# Mutating a minibinder against a bacterial monooxygenase

The target was the antibiotic biosynthesis monooxygenase from *Pseudomonas gingeri*.

Target sequence: MFVTAISVVEVLTLPGHSEEVASNLSRLAHHSRTISGCLDAAVICSFANPLLWILSIFWECETAMQSYFLSAPEEPIADLLTKRLIKSITFKSFIDSLNRPSFCRHSMSAIG

Starting binder sequence: METEILLDFYIKDPDKNKPRFRVEIIKSKEGSLKGYEFKVIFLSADDDDDDEDEEELEKAVEKILKLLKKFLPNPDKITPEEVV

The predicted pose of the binder on its target:
């Protein structure tokens, strides 16, 4: 199992709106799990800040991440921005251009 | 050996000349790992903007969603020209 890309959505929620924020993020997570190349998706609440909700999606390849965001419905994000549920939302992407196994086997055949 | 390009701009109501959203875009690189961040901060209007600005809010959100549609699938394709 190789993780090549990670998508993170961090939401700082206005008080009283955690359930609706979590619901919107869960819709994004559920959709991501239908994309070929999605390794895992999780929605969590920060223990240190109960208003901070985090969606993390782990991708096998960058193309899977691209396919997800090209096909994803806009409504969950639009709802977060228009319904006065949040103070901020941050979309983070982390992409490893050289995602090889830690023991990459090419050129390593000489084991003693 | 991190390279950071910071794009920081406001999306504002055309009639009130007050910012509605602040958008921050950050790019970084460490070895083969590339990092990208698109942050949207909802700026509270003080006392007068809340209810009468629904149409302007929707226009501002539409601009943000348009930028996100370019950013999220291909974060390294967003450029300063697309912000202006």
């Amino acid at each position: 199992m190789f993780v090549t890309a990670i998508s993170v959505v961090e939401v700082l929620t206005l008080p009283g709106h955690s359930e609706e924020v979590a619901s919107n993020l869960s819709r994004l997570a559920h959709h991501s799990r239908t994309i070929s190349g999605c390794l895992d998706a999780a929605v969590i609440c920060s223990f240190a800040n109960p208003l901070l909700w985090i969606l993390s999606i782990f991708w096998e390849c960058e193309t899977a991440m691209q396919s997800y965001f090209l096909s994803a419905p806009e409504e969950p994000i639009a709802d977060l921005l228009t319904k006065r549920l949040i103070k901020s939302i941050t979309f983070k992407s982390f992409i490893d251009s050289l995602n090889r196994p830690s023991f990459c086997r090419h050129s390593m055949s000489a084991i003693g | 050996m991190e390279t950071e390009i910071l794009l920081d701009f406001y999306i504002k109501d055309p009639d009130k000349n007050k910012p509605r959203f602040r958008v921050e875009i950050i790019k970084s690189k460490e070895g083969s790992l590339k990092g990208y961040e698109f942050k949207v901060i909802f700026l509270s209007a003080d006392d007068d903007d809340d209810d009468e600005d629904e149409e302007e809010l929707e226009k501002a959100v539409e601009k943000i969603l348009k930028l996100l549609k370019k950013f999220l699938p291909n974060p390294d394709k967003i450029t300063p020209e697309e912000v202006v």

Every structure and binding outcome here was computed, and none was measured in the lab.

## Trial 1: Leu68 to Pro and Pro73 to Gln

Mutating Leu68 to Pro in the binder's helix and Pro73 to Gln in the following loop made predicted binding far weaker than in the starting design. Leu68 had rested against the target's Phe91, which proline only grazed, and Gln73 lost the contacts with target Phe69 and Leu70. Proline tends to disrupt helices, a plausible cause, though the mutations were not tested separately. The starting sequence remained the working design.

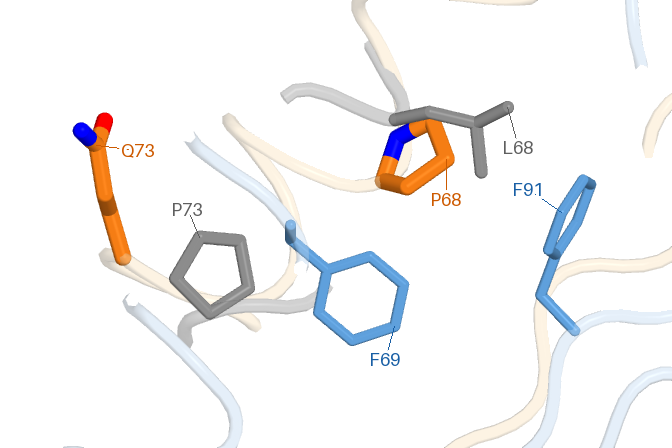
Leu68 to Pro and Pro73 to Gln near target Phe69 and Phe91, with the old binder overlaid on the new pose, old side chains gray, new ones orange and target residues blue. Dashes in these pictures mark polar contacts in a single prediction; the text counts only contacts that most of the models share.

## Trial 2: Tyr36 to Gly

Tyr36 to Gly, in the binder's third strand, scored below the working design. Tyrosine had formed a backbone hydrogen bond with target Ser93 and lain against Ser93 and Ile95. Glycine kept only glancing contacts, suggesting that the side chain helped hold the two proteins' strands together.

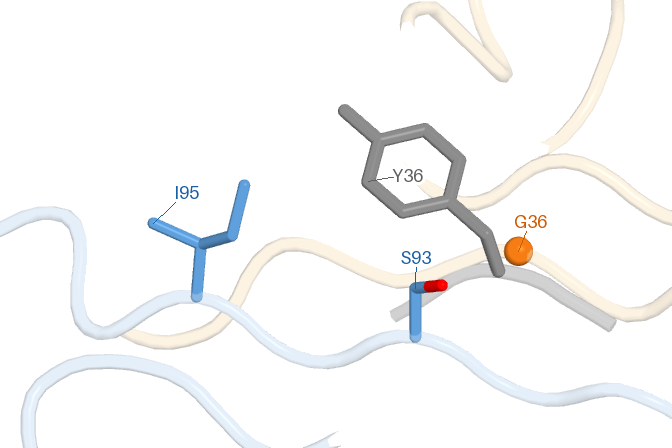
Tyr36 to Gly beside target Ser93 and Ile95.

## Trial 3: Lys39 to Arg

Predicted binding was essentially unchanged by Lys39 to Arg in the same strand. Both long, positive side chains leaned on target Thr90, as might be expected of a conservative swap. Lysine stayed.

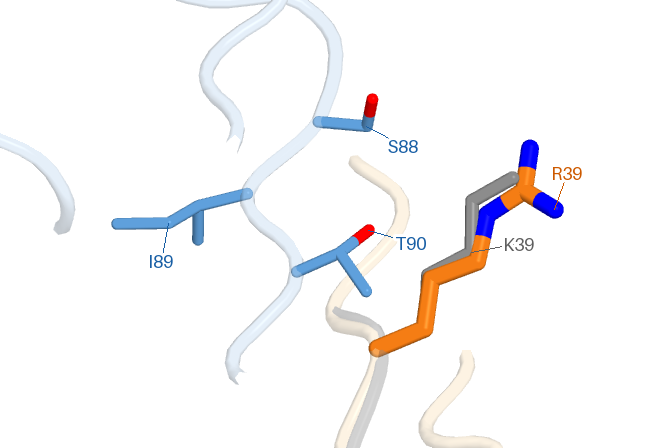
Lys39 to Arg opposite target Ser88, Ile89 and Thr90.

## Trial 4: Ile41 to Pro and Phe71 to Met

With Ile41 to Pro in the third strand and Phe71 to Met in the helix, the binder was predicted to bind far worse. Both original residues had only brushed the target, so direct contacts did not explain the drop. Proline lacks a backbone amide hydrogen and may have destabilized the binder's sheet, but Met71 could also have contributed.

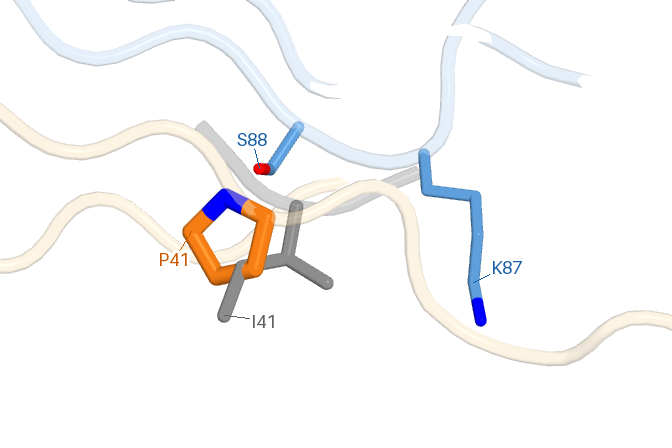
Ile41 to Pro near target Lys87 and Ser88.

## Trial 5: Phe38 to His

The predicted effect of Phe38 to His, midway along the third strand, was negative. Histidine preserved the backbone hydrogen bond to target Phe91 but lost the packing against it. A smaller, more polar ring was probably a poorer partner for that hydrophobic residue.

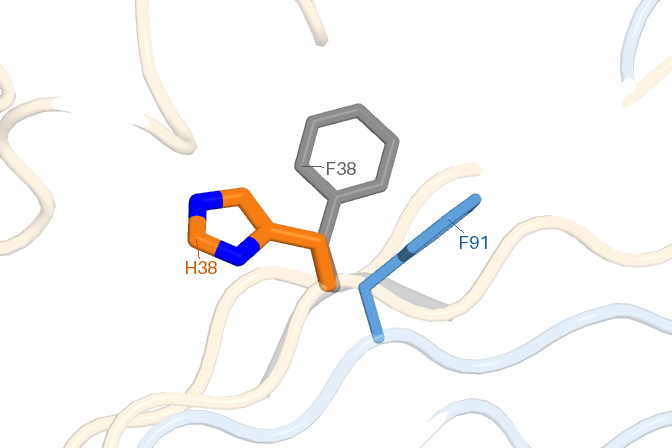
Phe38 to His next to target Phe91.

## Trial 6: Glu37 to Leu and Leu72 to Met

Glu37 to Leu in the third strand, together with Leu72 to Met at the helix's end, scored above the working design. Their target partners stayed the same: Thr90 and Lys92 for position 37, Phe69 and Phe91 for position 72. Leucine may have suited the nonpolar parts of its neighbors, or flexible methionine may have fitted better against the rings. Both mutations were carried forward.

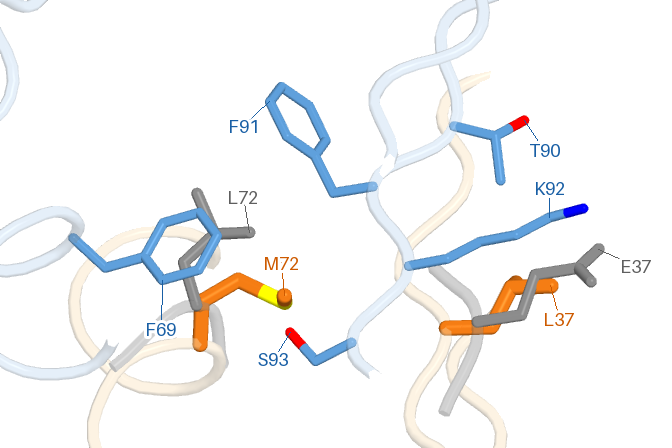
Glu37 to Leu and Leu72 to Met with target Phe69, Thr90, Phe91 and Lys92.

## Trial 7: Val40 to Ser and Met72 to Glu

Combining Val40 to Ser in the third strand with Met72 to Glu in the helix had a strongly negative predicted effect. Serine gave up valine's contacts with target Leu81 and Ile89, including the backbone bond to Ile89. Glutamate lost hold of target Phe69 and Phe91, and the binder shifted position. Both mutations put polar groups at hydrophobic sites, so either could have been responsible.

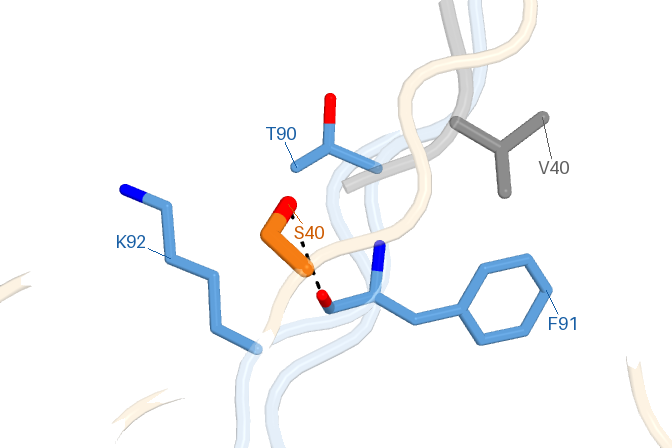
Val40 to Ser near target Thr90, Phe91 and Lys92, with the old binder overlaid on the new pose.

## Trial 8: Tyr36 to Leu

Predicted binding weakened with Tyr36 to Leu. Unlike glycine, leucine retained the backbone bond to target Ser93, yet it too lost the packing against Ser93 and Ile95. Together, the variants suggested that this strand position benefited from tyrosine's broad ring as well as its backbone.

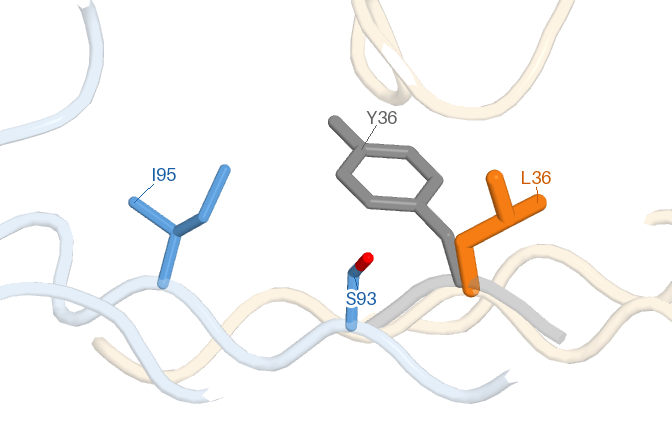
Tyr36 to Leu beside target Ser93 and Ile95.

## Trial 9: Lys34 to Ile and Val61 to Ile

The binder was predicted to bind worse with Lys34 to Ile in the third strand and Val61 to Ile in the helix. Ile34 kept the backbone bond to target Ile95 but lost a salt bridge to Glu62, while Ile61 retained valine's partners. The binder's Tyr36 also lost its packing, a possible indirect cost that could not be assigned to either mutation.

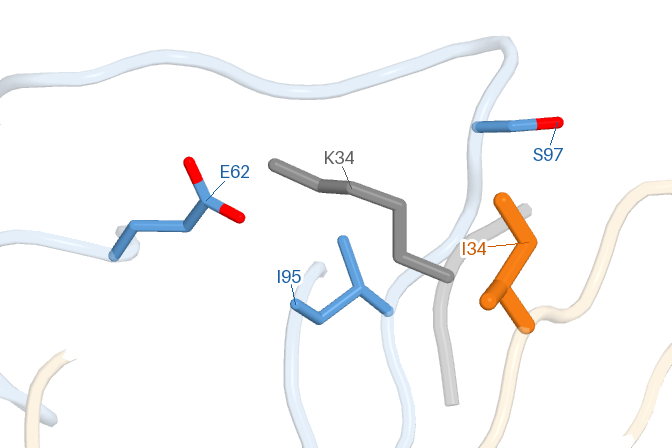
Lys34 to Ile among target Glu62, Ile95 and Ser97.

## Trial 10: Phe42 to Asn

Phe42 to Asn, late in the third strand, made predicted binding stronger. Asparagine maintained the contacts with target Lys87 and added a hydrogen bond to the backbone of Ile86. Elsewhere, binder Phe21 reached target Leu81, and binder Ser44 hydrogen-bonded to target Arg84. A compact amide apparently suited this stretch of backbone better than a bulky nonpolar ring. Asn42 joined the working design.

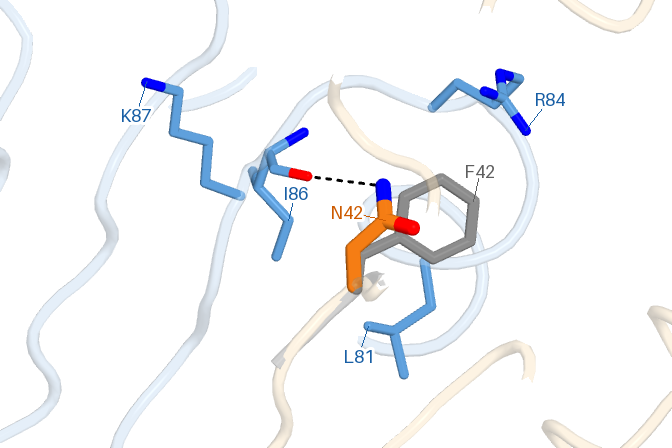
Phe42 to Asn with target Leu81, Arg84, Ile86 and Lys87.

## Trial 11: Lys34 to Arg

Lys34 to Arg scored about level with the working design and was not kept. In the updated model, lysine made only its backbone bond to target Ile95. Arginine added packing there, a salt bridge to target Glu62 and a hydrogen bond to Ser97. It also approached the target's Arg100, where repulsion may have offset those gains.

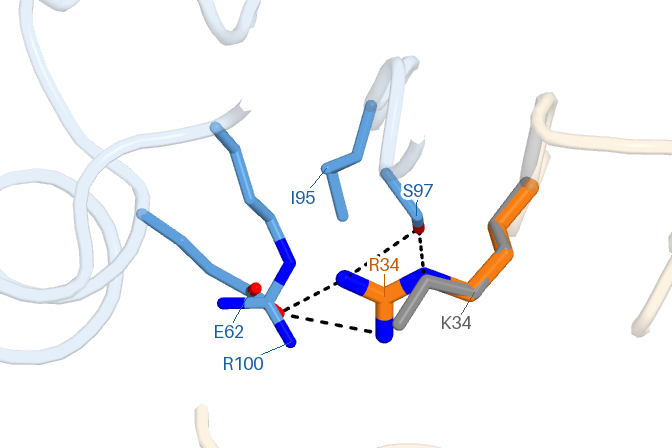
Lys34 to Arg among target Glu62, Ile95, Ser97 and Arg100.

## Trial 12: Asp47 to Tyr and Pro73 to Leu

The loop mutations Asp47 to Tyr and Pro73 to Leu had a roughly neutral predicted effect. Position 47 bonded to target Arg84 through its backbone, which may explain why a different side chain was tolerated. Leu73 still met target Leu70, though no longer Phe69. Neither mutation was retained.

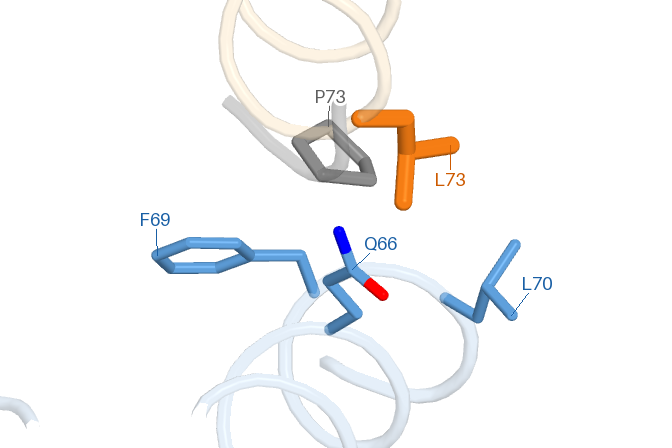
Pro73 to Leu near target Gln66, Phe69 and Leu70.

## Trial 13: Arg20 to Trp and Val40 to Ile

Arg20 to Trp in the second strand, paired with Val40 to Ile in the third, scored below the working design. Tryptophan removed a positive charge near target Arg84 but found no lasting contact. Ile40 kept valine's partners, while binder Asn42 lost its bond to target Ile86 and its packing on Lys87. Extra bulk at either mutated site may have displaced the asparagine.

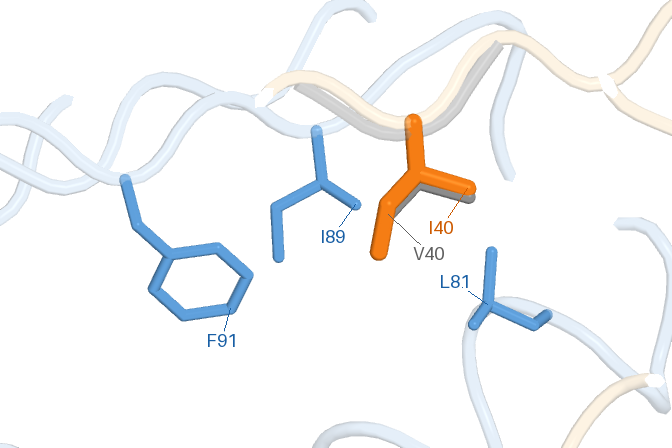
Val40 to Ile with target Leu81, Ile89 and Phe91.

## Trial 14: Glu52 to Lys and Leu65 to Glu

Predicted binding was weaker after Glu52 to Lys in a loop and Leu65 to Glu in the helix. The charge reversal removed a salt bridge to target Arg84. Glu65 lost leucine's packing against target Ile77 and Ala78 and, despite bonding to Ala78's backbone, placed a negative charge beside target Glu74. Either change could have accounted for the decline.

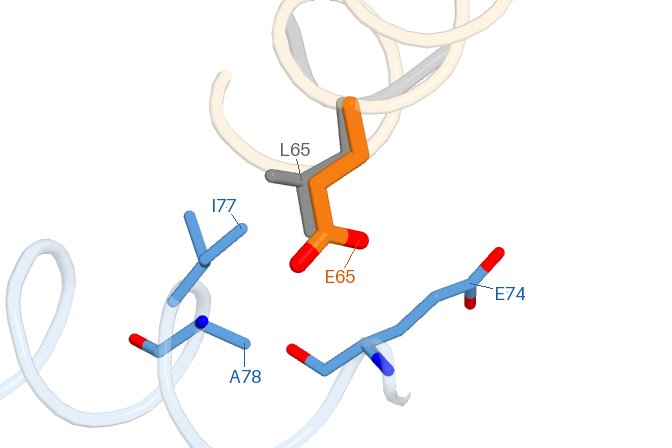
Leu65 to Glu facing target Glu74, Ile77 and Ala78.

## Trial 15: Phe38 to Leu and Ser44 to Tyr

Phe38 to Leu in the third strand and Ser44 to Tyr in the next loop had a negative predicted effect. Like histidine earlier, Leu38 held the backbone bond to target Phe91 without packing against it. Tyr44 lost serine's hydrogen bonds to target Arg84. The result fitted a preference for phenylalanine at position 38, without isolating it.

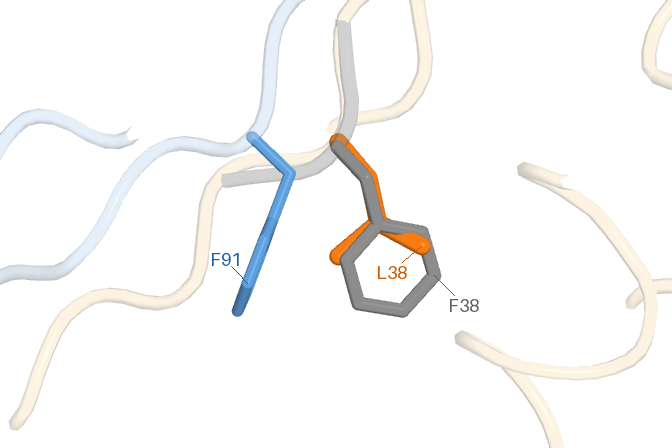
Phe38 to Leu next to target Phe91.

## Trial 16: Val61 to Thr

Val61 to Thr in the helix left predicted binding about the same. Threonine has nearly valine's branched shape and touched the same target residues, Ala78, Leu81 and Thr82, so shape may have mattered more than polarity here. The working design kept valine.

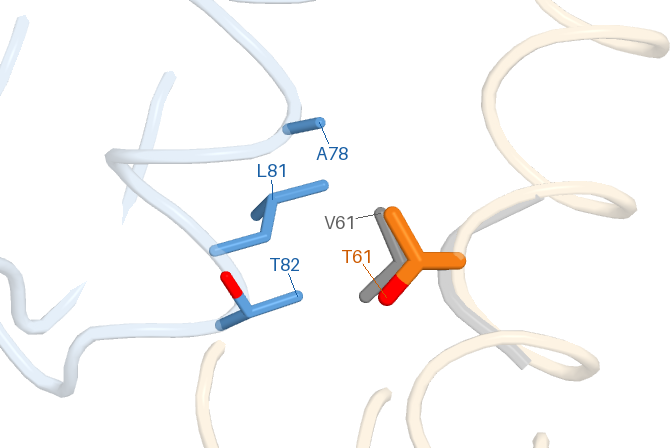
Val61 to Thr against target Ala78, Leu81 and Thr82.

## Trial 17: Glu52 to Thr

With Glu52 to Thr alone, the binder was predicted to bind worse. This loop position lost its salt bridge to target Arg84, and binder Ser44 lost its hydrogen bonds to the same arginine. Binder Asp50 formed a replacement bridge that apparently did not compensate. Together with trial 14, this suggested that an acid was useful specifically at position 52.

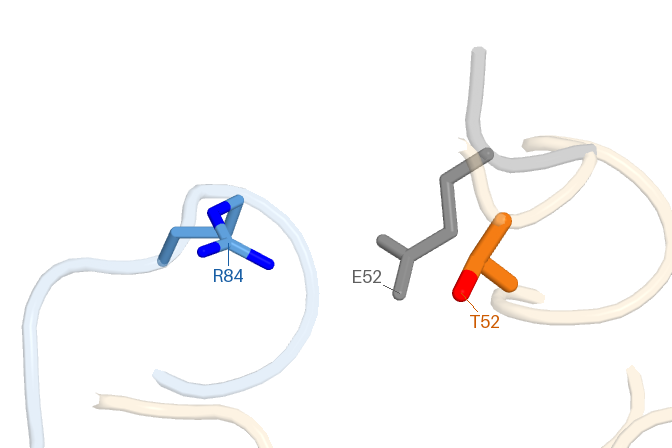
Glu52 to Thr near target Arg84.

## Trial 18: Gly35 to Ser and Leu68 to Gln

Gly35 to Ser in the third strand and Leu68 to Gln in the helix scored on a par with the working design and were not adopted. Serine gained contact with target Phe94, and glutamine still lay against target Phe91. This tolerance hinted that the drop in trial 1 owed more to introducing proline than to losing leucine.

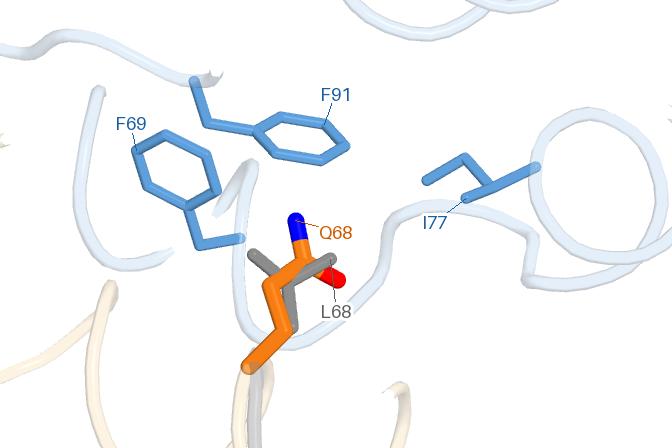
Leu68 to Gln with target Phe69, Ile77 and Phe91.

## The final design

The best design came from trial 10. It carried Glu37 to Leu, Phe42 to Asn and Leu72 to Met, had a confidently modelled interface, and was predicted to bind better than the start.

Final binder sequence: METEILLDFYIKDPDKNKPRFRVEIIKSKEGSLKGYLFKVINLSADDDDDDEDEEELEKAVEKILKLLKKFMPNPDKITPEEVV

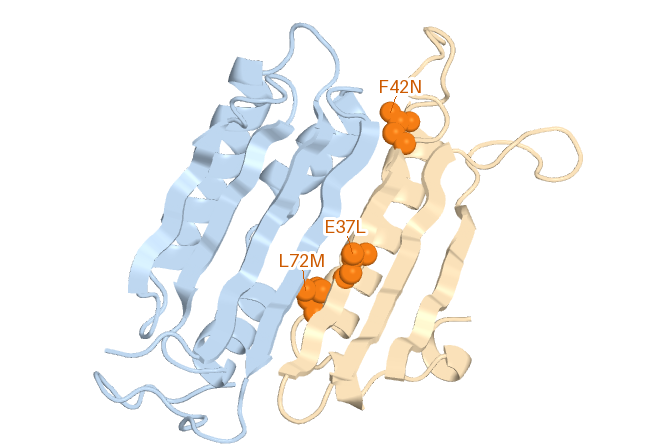
The final complex, with the target pale blue, the binder pale orange and the mutated side chains as orange spheres.

## What this target wants from a binder

The predictions favored a binder strand paired, backbone to backbone, with the target from Lys87 to Ile95. Along that strand they preferred aromatic Tyr36 against target Ser93 and Ile95, Phe38 against target Phe91, and a small amide at position 42 to reach the backbone of target Ile86. Compact, nonpolar Val40 also appeared useful, though it was only changed alongside other residues.

On the binder's helix, the models favored a valine-sized residue at 61 and, tentatively, hydrophobic side chains at 65 and 72, covering target Ile77 and Ala78 and target Phe69 and Phe91, respectively. Met72 and the strand's Leu37 were supported only as a pair. Near target Arg84, the preferred arrangement was an acid at binder position 52, with Ser44 offering hydrogen bonds.

The predictions argued against shrinking the strand's aromatic residues at 36 and 38 or removing that acid. Paired mutations also cautioned against proline within the strand or helix, and against glutamate facing the target's hydrophobic patch or its Glu74.